# Mutating a nanobody against tyrosine decarboxylase

Our target is tyrosine decarboxylase from flowering plants (Mesangiospermae): MWLVLRCYGIQGLRDHIRSHVRMAEAFEKMVKADERFKVVTDRKFALVCFRLRSQDKFGGADKQAANRLNRRLLEEVNAATSGPYMSSATVGGMFILRCAIGSTLTEEHHVSDAWKVVQDQATIILRNN

Our starting nanobody, numbered sequentially like the target, is: QVQLVESGGGSAQPGGSLRLSCAVSGSNFYILKAGWFRQAPGKQRELVARIGSSGLRTNYADSVKGRFTISRDNGWNTVYLQSNSLKPEDSAVYYCNVKILDLSDFEDYEYWGQGTQVTVSS

Modelled complex:
Amino acid sequence: MWLVLRCYGIQGLRDHIRSHVRMAEAFEKMVKADERFKVVTDRKFALVCFRLRSQDKFGGADKQAANRLNRRLLEEVNAATSGPYMSSATVGGMFILRCAIGSTLTEEHHVSDAWKVVQDQATIILRNN
Amino acid sequence: QVQLVESGGGSAQPGGSLRLSCAVSGSNFYILKAGWFRQAPGKQRELVARIGSSGLRTNYADSVKGRFTISRDNGWNTVYLQSNSLKPEDSAVYYCNVKILDLSDFEDYEYWGQGTQVTVSS
Repeated sequence: MWLVLRCYGIQGLRDHIRSHVRMAEAFEKMVKADERFKVVTDRKFALVCFRLRSQDKFGGADKQAANRLNRRLLEEVNAATSGPYMSSATVGGMFILRCAIGSTLTEEHHVSDAWKVVQDQATIILRNN
Repeated sequence: QVQLVESGGGSAQPGGSLRLSCAVSGSNFYILKAGWFRQAPGKQRELVARIGSSGLRTNYADSVKGRFTISRDNGWNTVYLQSNSLKPEDSAVYYCNVKILDLSDFEDYEYWGQGTQVTVSS
């Protein structure tokens, strides 16, 4: 009895973690499918790190402009009523967005809804740039 | 669970236009990318145009660049190919291809349409 309860509890925790990892894999696939974005590092557990690509139309990367766009994107997404609450980091001079999947948002439509908000804000920001 | 319905094919004169449509229907999916391919008799299927999930980034085969325009309507999950300045060498069966993320199992799947014939008289 005791061993069965411990095994069930451990398996239950493992299943919970696997669900969040698969939701993060789905989010990462959505990010990769939008050509405006780049996944910056390999996904680790339920964390996806990504950014808007640099707009280097003239062969030179303007890192400061790209960082300003990504900072603005984070601000607008985090201010949106239904948007995900993301954090940031600076890696090699690049401002990146960090989305940690696995909050109380455990259903599949929450992941796609969150990504939709990110995409919509990016469209607005890039249109006005 | 996902179905593709292609339409808009048919006959045209050289210099004419056709608009191909590919309606993607089903539940709990997200379109990762979509494209149009074509296959003439005795030839391999070739990419004509591709569009990303944003609807803003496109890629075209050199043979159709400047004449064909791919677009999508995110509200209806429909992908279009506006084919202008048609030539006899554009005659082929055109296939819609989509890659989707199934939101119920979080796996990706590839779907092909049944094909629609485009014939440009010589």

All structures and binding effects here are computed, and none has been tested by experiment.

## Round 1: L32Q/S54K

We begin with binder L32, in CDR1, which rests against target K29 and A33, and binder S54, in CDR2, which touches target R36. L32Q/S54K is worth a look, because it is predicted to impair binding severely. No reliable pose emerges. Lysine may be repelled by target R36, but we cannot separate the two mutations.

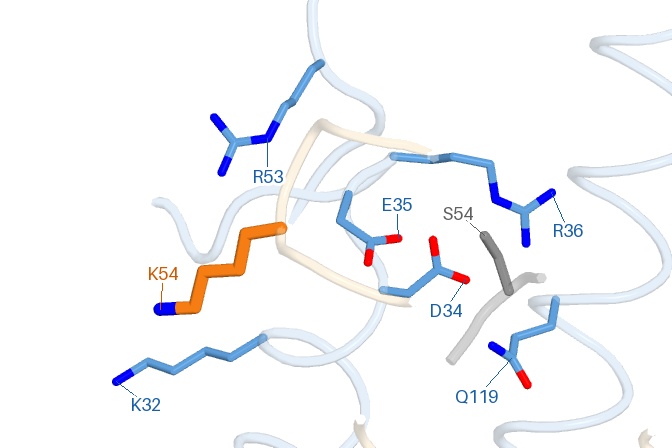
S54K laid onto the earlier pose near target E35 and R36, with the old side chain gray, the new one orange and target residues blue. Dashes in these pictures mark polar contacts in a single prediction; the discussion ignores those that don't recur across predictions.

## Round 2: L32Y/L56D

Again we replace the leucine on target K29 and A33, now together with CDR2's L56, which lies against target R36. The binder with L32Y/L56D is predicted to fall far below the running best. Its placement is uncertain, so contacts cannot tell us why.

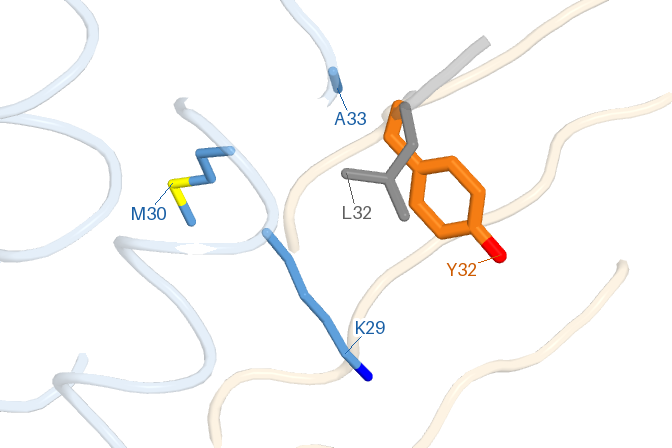
L32Y beside target K29, M30 and A33.

## Round 3: S54D

Now we change only the serine touching target R36. The predicted consequence of S54D for complex formation is a loss. We might expect aspartate to pair with arginine, yet no dependable pose appears. Perhaps the neighboring target acids, D34 and E35, repel it.

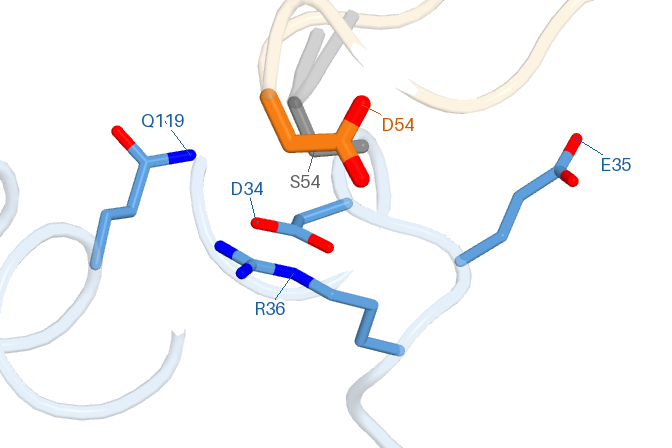
S54D near target D34, E35 and R36.

## Round 4: L56R/R57D

In CDR2, L56 leans on target R36 and R57 on target E35, both in a loop. L56R/R57D deserves attention, because it improves predicted binding, and we carry both mutations forward. Binder R56 only grazes target E35, R36 and L126, while binder D57 sits against target E35 despite their shared charge. These contacts do not explain the gain.

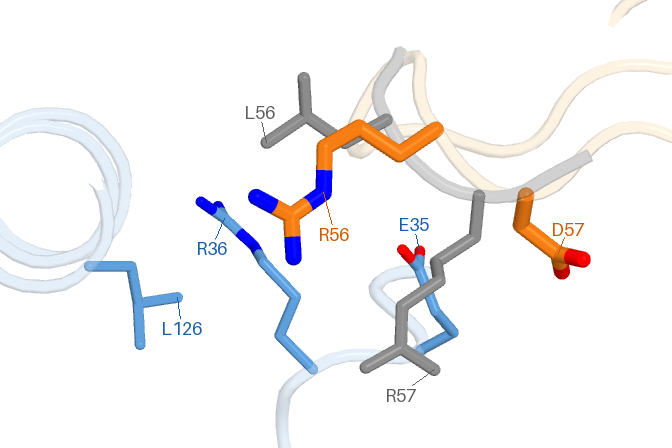
L56R/R57D with target E35, R36 and L126.

## Round 5: S54H

Binder S54 now hydrogen-bonds to target E35 as well as touching R36. With S54H, the binder is expected to underperform the running best by a wide margin. We get no trustworthy pose. Since aspartate also fares poorly, this spot probably suits serine's small, neutral hydroxyl.

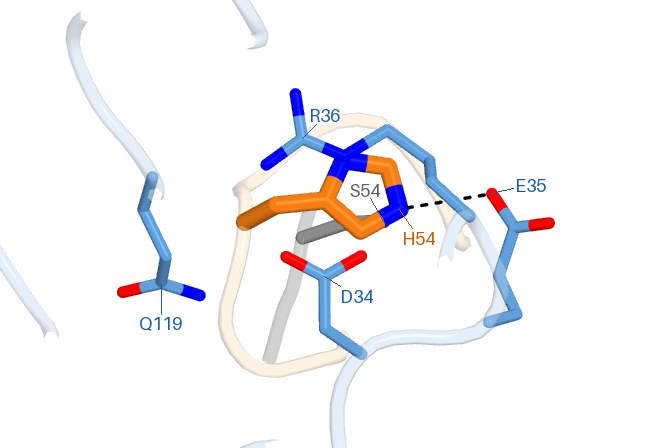
S54H beside target D34, E35 and R36.

## Round 6: Y30F/D108E

CDR1's Y30 lies on target M30 and W115, hydrogen-bonding to W115 and Q119. CDR3's D108 forms a salt bridge with target K29. For Y30F/D108E, the computed result is a gain, and both join the running best.

Binder F30 loses the hydrogen bonds but keeps the packing and adds target K116. Binder E108 touches target K29 without the salt bridge. Meanwhile, binder S53 gains a hydrogen bond to target Q119. Removing tyrosine's hydroxyl may free that glutamine for a new partner, though neither mutation can take the credit alone.

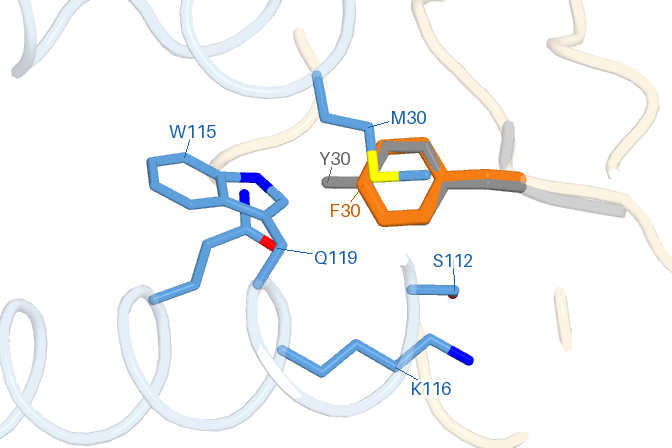
Y30F among target M30, W115, K116 and Q119.

## Round 7: G52L

CDR2's G52 makes no consistent contact with the target. G52L merits a look, because it sharply weakens predicted binding. The leucine merely brushes target A33 and E35. Glycine may allow a backbone shape or close approach that positions the neighboring binder serines.

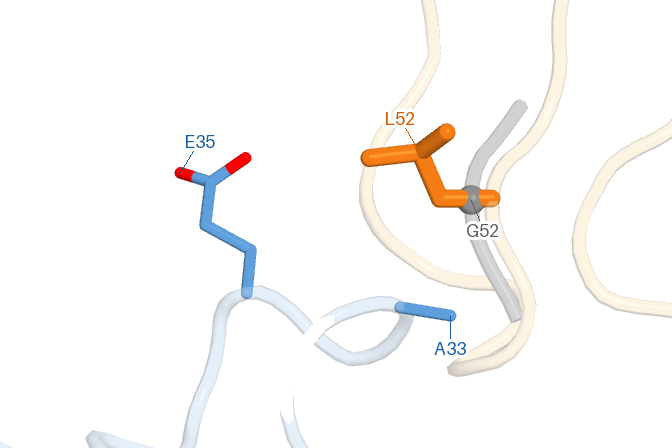
G52L near target A33 and E35.

## Round 8: R56S/S104R

Binder R56 sits near the similarly charged target R36, and CDR3's S104 just reaches target E108. The binder with R56S/S104R roughly matches the running best in predicted binding, so we keep neither. Binder S56 hydrogen-bonds to target E35, and binder R104 grazes target R22. Both positions may be tolerant, or the effects may cancel.

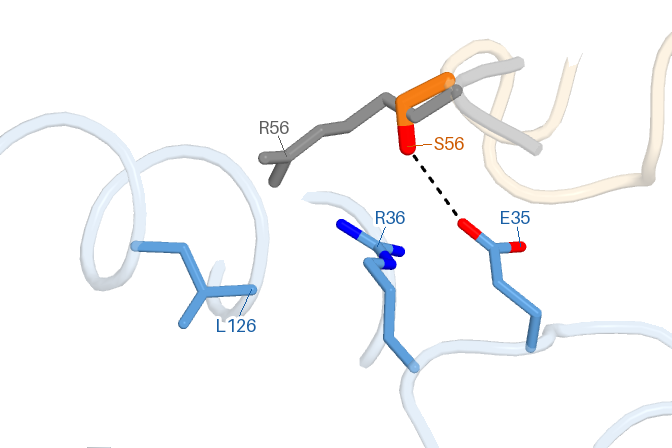
R56S with target E35, R36 and L126.

## Round 9: G52V/S53I

Binder G52 has no steady partner, but its neighbor S53 touches target A33 and hydrogen-bonds to target Q119 and the backbone of A33 and D34. The predicted consequence of G52V/S53I is a large loss. No convincing pose remains. Isoleucine lacks serine's hydroxyl, and two branched side chains may also distort the loop.

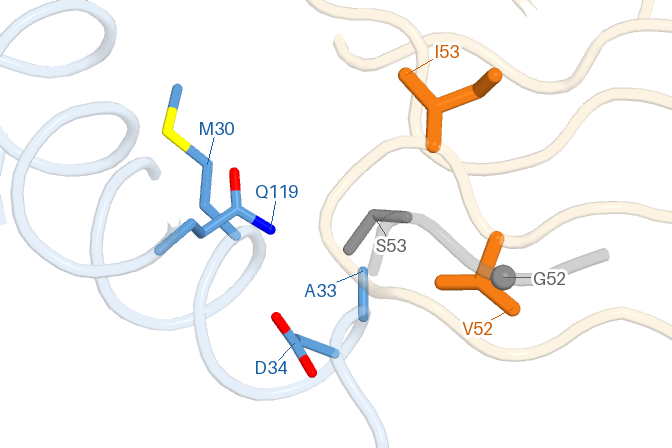
G52V/S53I near target M30, A33, D34 and Q119.

## Round 10: F106V

CDR3's F106 contacts target R22, M23, A26 and E108, with a backbone hydrogen bond to target K29. F106V is worth examining, because it improves modeled binding, giving us a new running best.

Valine keeps that hydrogen bond and nestles against target R22, E25, A26 and K29. Binder L101 shifts from target M30 to K29, while binder L103 and E108 lose their packing on target S112 and K29, respectively. The smaller side chain probably seats CDR3 better along this helix.

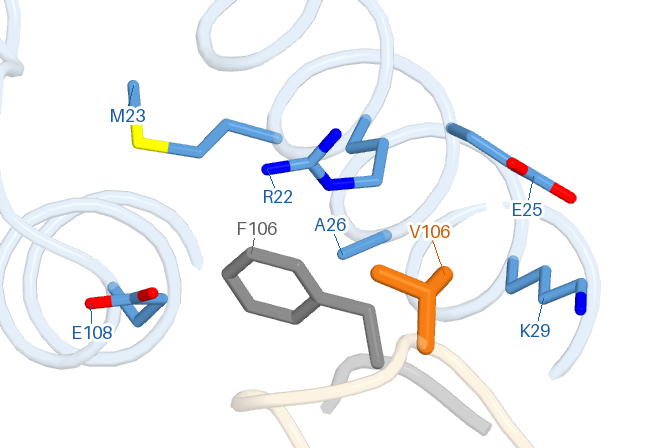
F106V among target R22, E25, A26 and K29.

## Round 11: N28W/L103R

CDR1's N28 skims target E108 and H109, and CDR3's L103 lightly touches target A26, M30, E108 and S112. The binder with N28W/L103R is predicted to underperform the running best.

The tryptophan rests on target H109, and the arginine only grazes target E108. Binder L101 regains target M30, but binder F30 loses target K116, and binder S53 loses its bond to target A33. Those losses may outweigh the added packing.

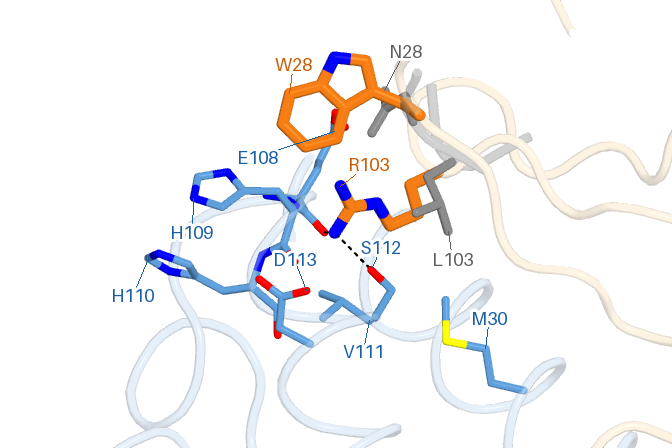
N28W/L103R near target M30, E108, H109 and S112.

## Round 12: S53R/S54L

Binder S53 hydrogen-bonds to target A33 and Q119, while binder S54 bonds to target E35 and touches R36. For S53R/S54L, the computed effect on complex formation is a heavy loss. The binder cannot be placed reliably, plausibly because two bulky side chains replace two small, bonded hydroxyls.

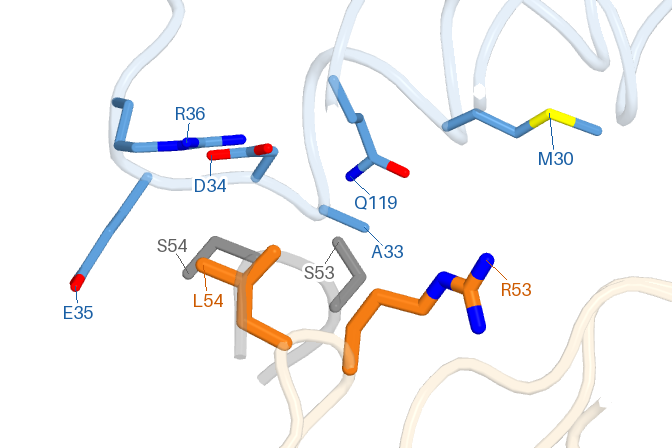
S53R/S54L beside target A33, E35, R36 and Q119.

## Round 13: L32F

Binder L32 now rests on target A33 alone. L32F is instructive, because it impairs predicted binding. Phenylalanine still meets that alanine, but binder F30 loses target K116, and binder S53 loses its backbone hydrogen bond to target Q119. The larger ring may nudge its neighbors out of position.

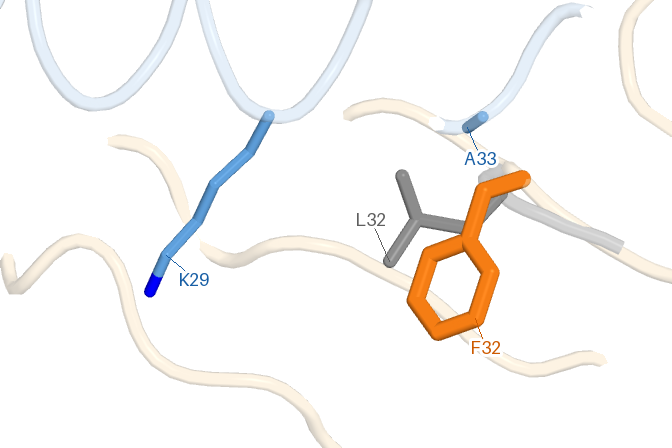
L32F with target K29 and A33.

## Round 14: S53L

Here we change binder S53 by itself, the serine bonded to target Q119 and the backbone of A33. The binder with S53L is expected to trail far behind the running best.

Leucine contacts target M30, A33, D34 and Q119 and keeps the backbone bond to Q119. Binder F30 even gains target S112, and binder L101 gains target M30. But the hydroxyl's hydrogen bonds are gone, and extra packing apparently cannot replace them.

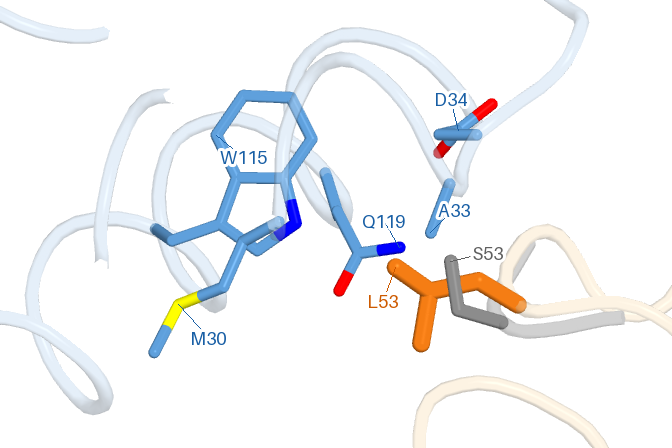
S53L among target M30, A33, D34 and Q119.

## Round 15: L32V/L101F

Binder L32 touches target A33, and CDR3's L101 lies against target A26 and K29. The predicted consequence of L32V/L101F is a large loss.

Valine scarcely reaches target A33, and phenylalanine keeps only target K29. Binder L103 picks up target M30, while binder F30 loses target K116. Leucine's shape may fit best against both alanines, though either mutation could drive the loss.

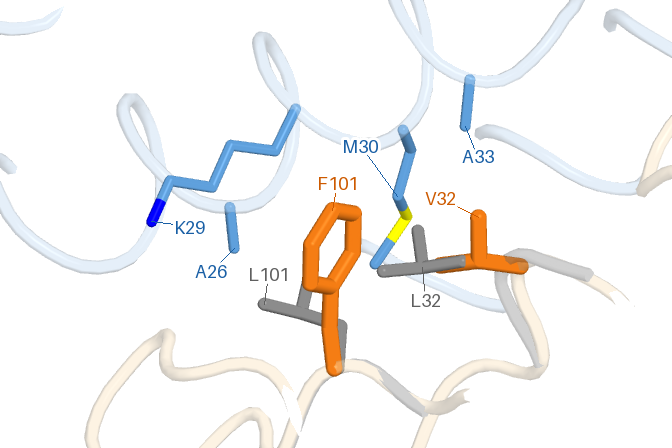
L32V/L101F near target A26, K29, M30 and A33.

## The design with Y30F/L56R/R57D/F106V/D108E

Our overall best is: QVQLVESGGGSAQPGGSLRLSCAVSGSNFFILKAGWFRQAPGKQRELVARIGSSGRDTNYADSVKGRFTISRDNGWNTVYLQSNSLKPEDSAVYYCNVKILDLSDVEEYEYWGQGTQVTVSS

It is predicted to bind far better than the starting nanobody, with moderate confidence in the modeled interface.

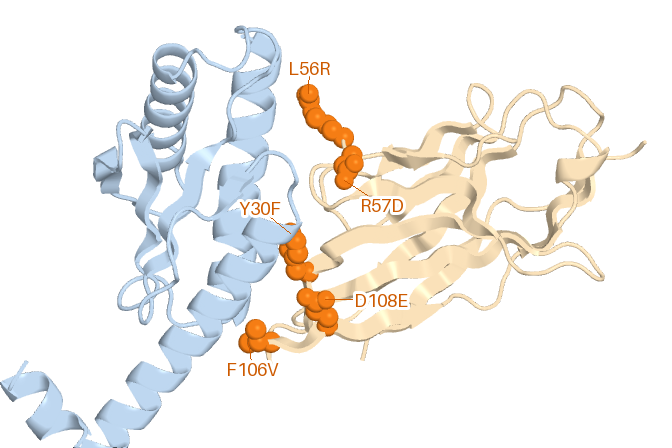
The whole complex, with the target pale blue, the binder pale orange and the mutated side chains as orange spheres.

So what does this target want? The predictions favor hydrophobic side chains of suitable size against its helices: binder F30 on target M30, W115 and K116, binder L32 on target A33, and binder L101 and a compact V106 around target A26 and K29. Of the retained mutations, only F106V is tested alone.

Around the target's loop, they favor a small, polar CDR2: glycine at 52, a serine at 53 bonding to target A33 and Q119, and a serine at 54 bonding to target E35. Binder R56 and D57 help as a pair, although simple charge matching would not suggest them.

The predictions argue against adding bulk at binder positions 52 to 54, replacing the leucine at 32, or trading the serines' hydrogen bonds for more hydrophobic contact.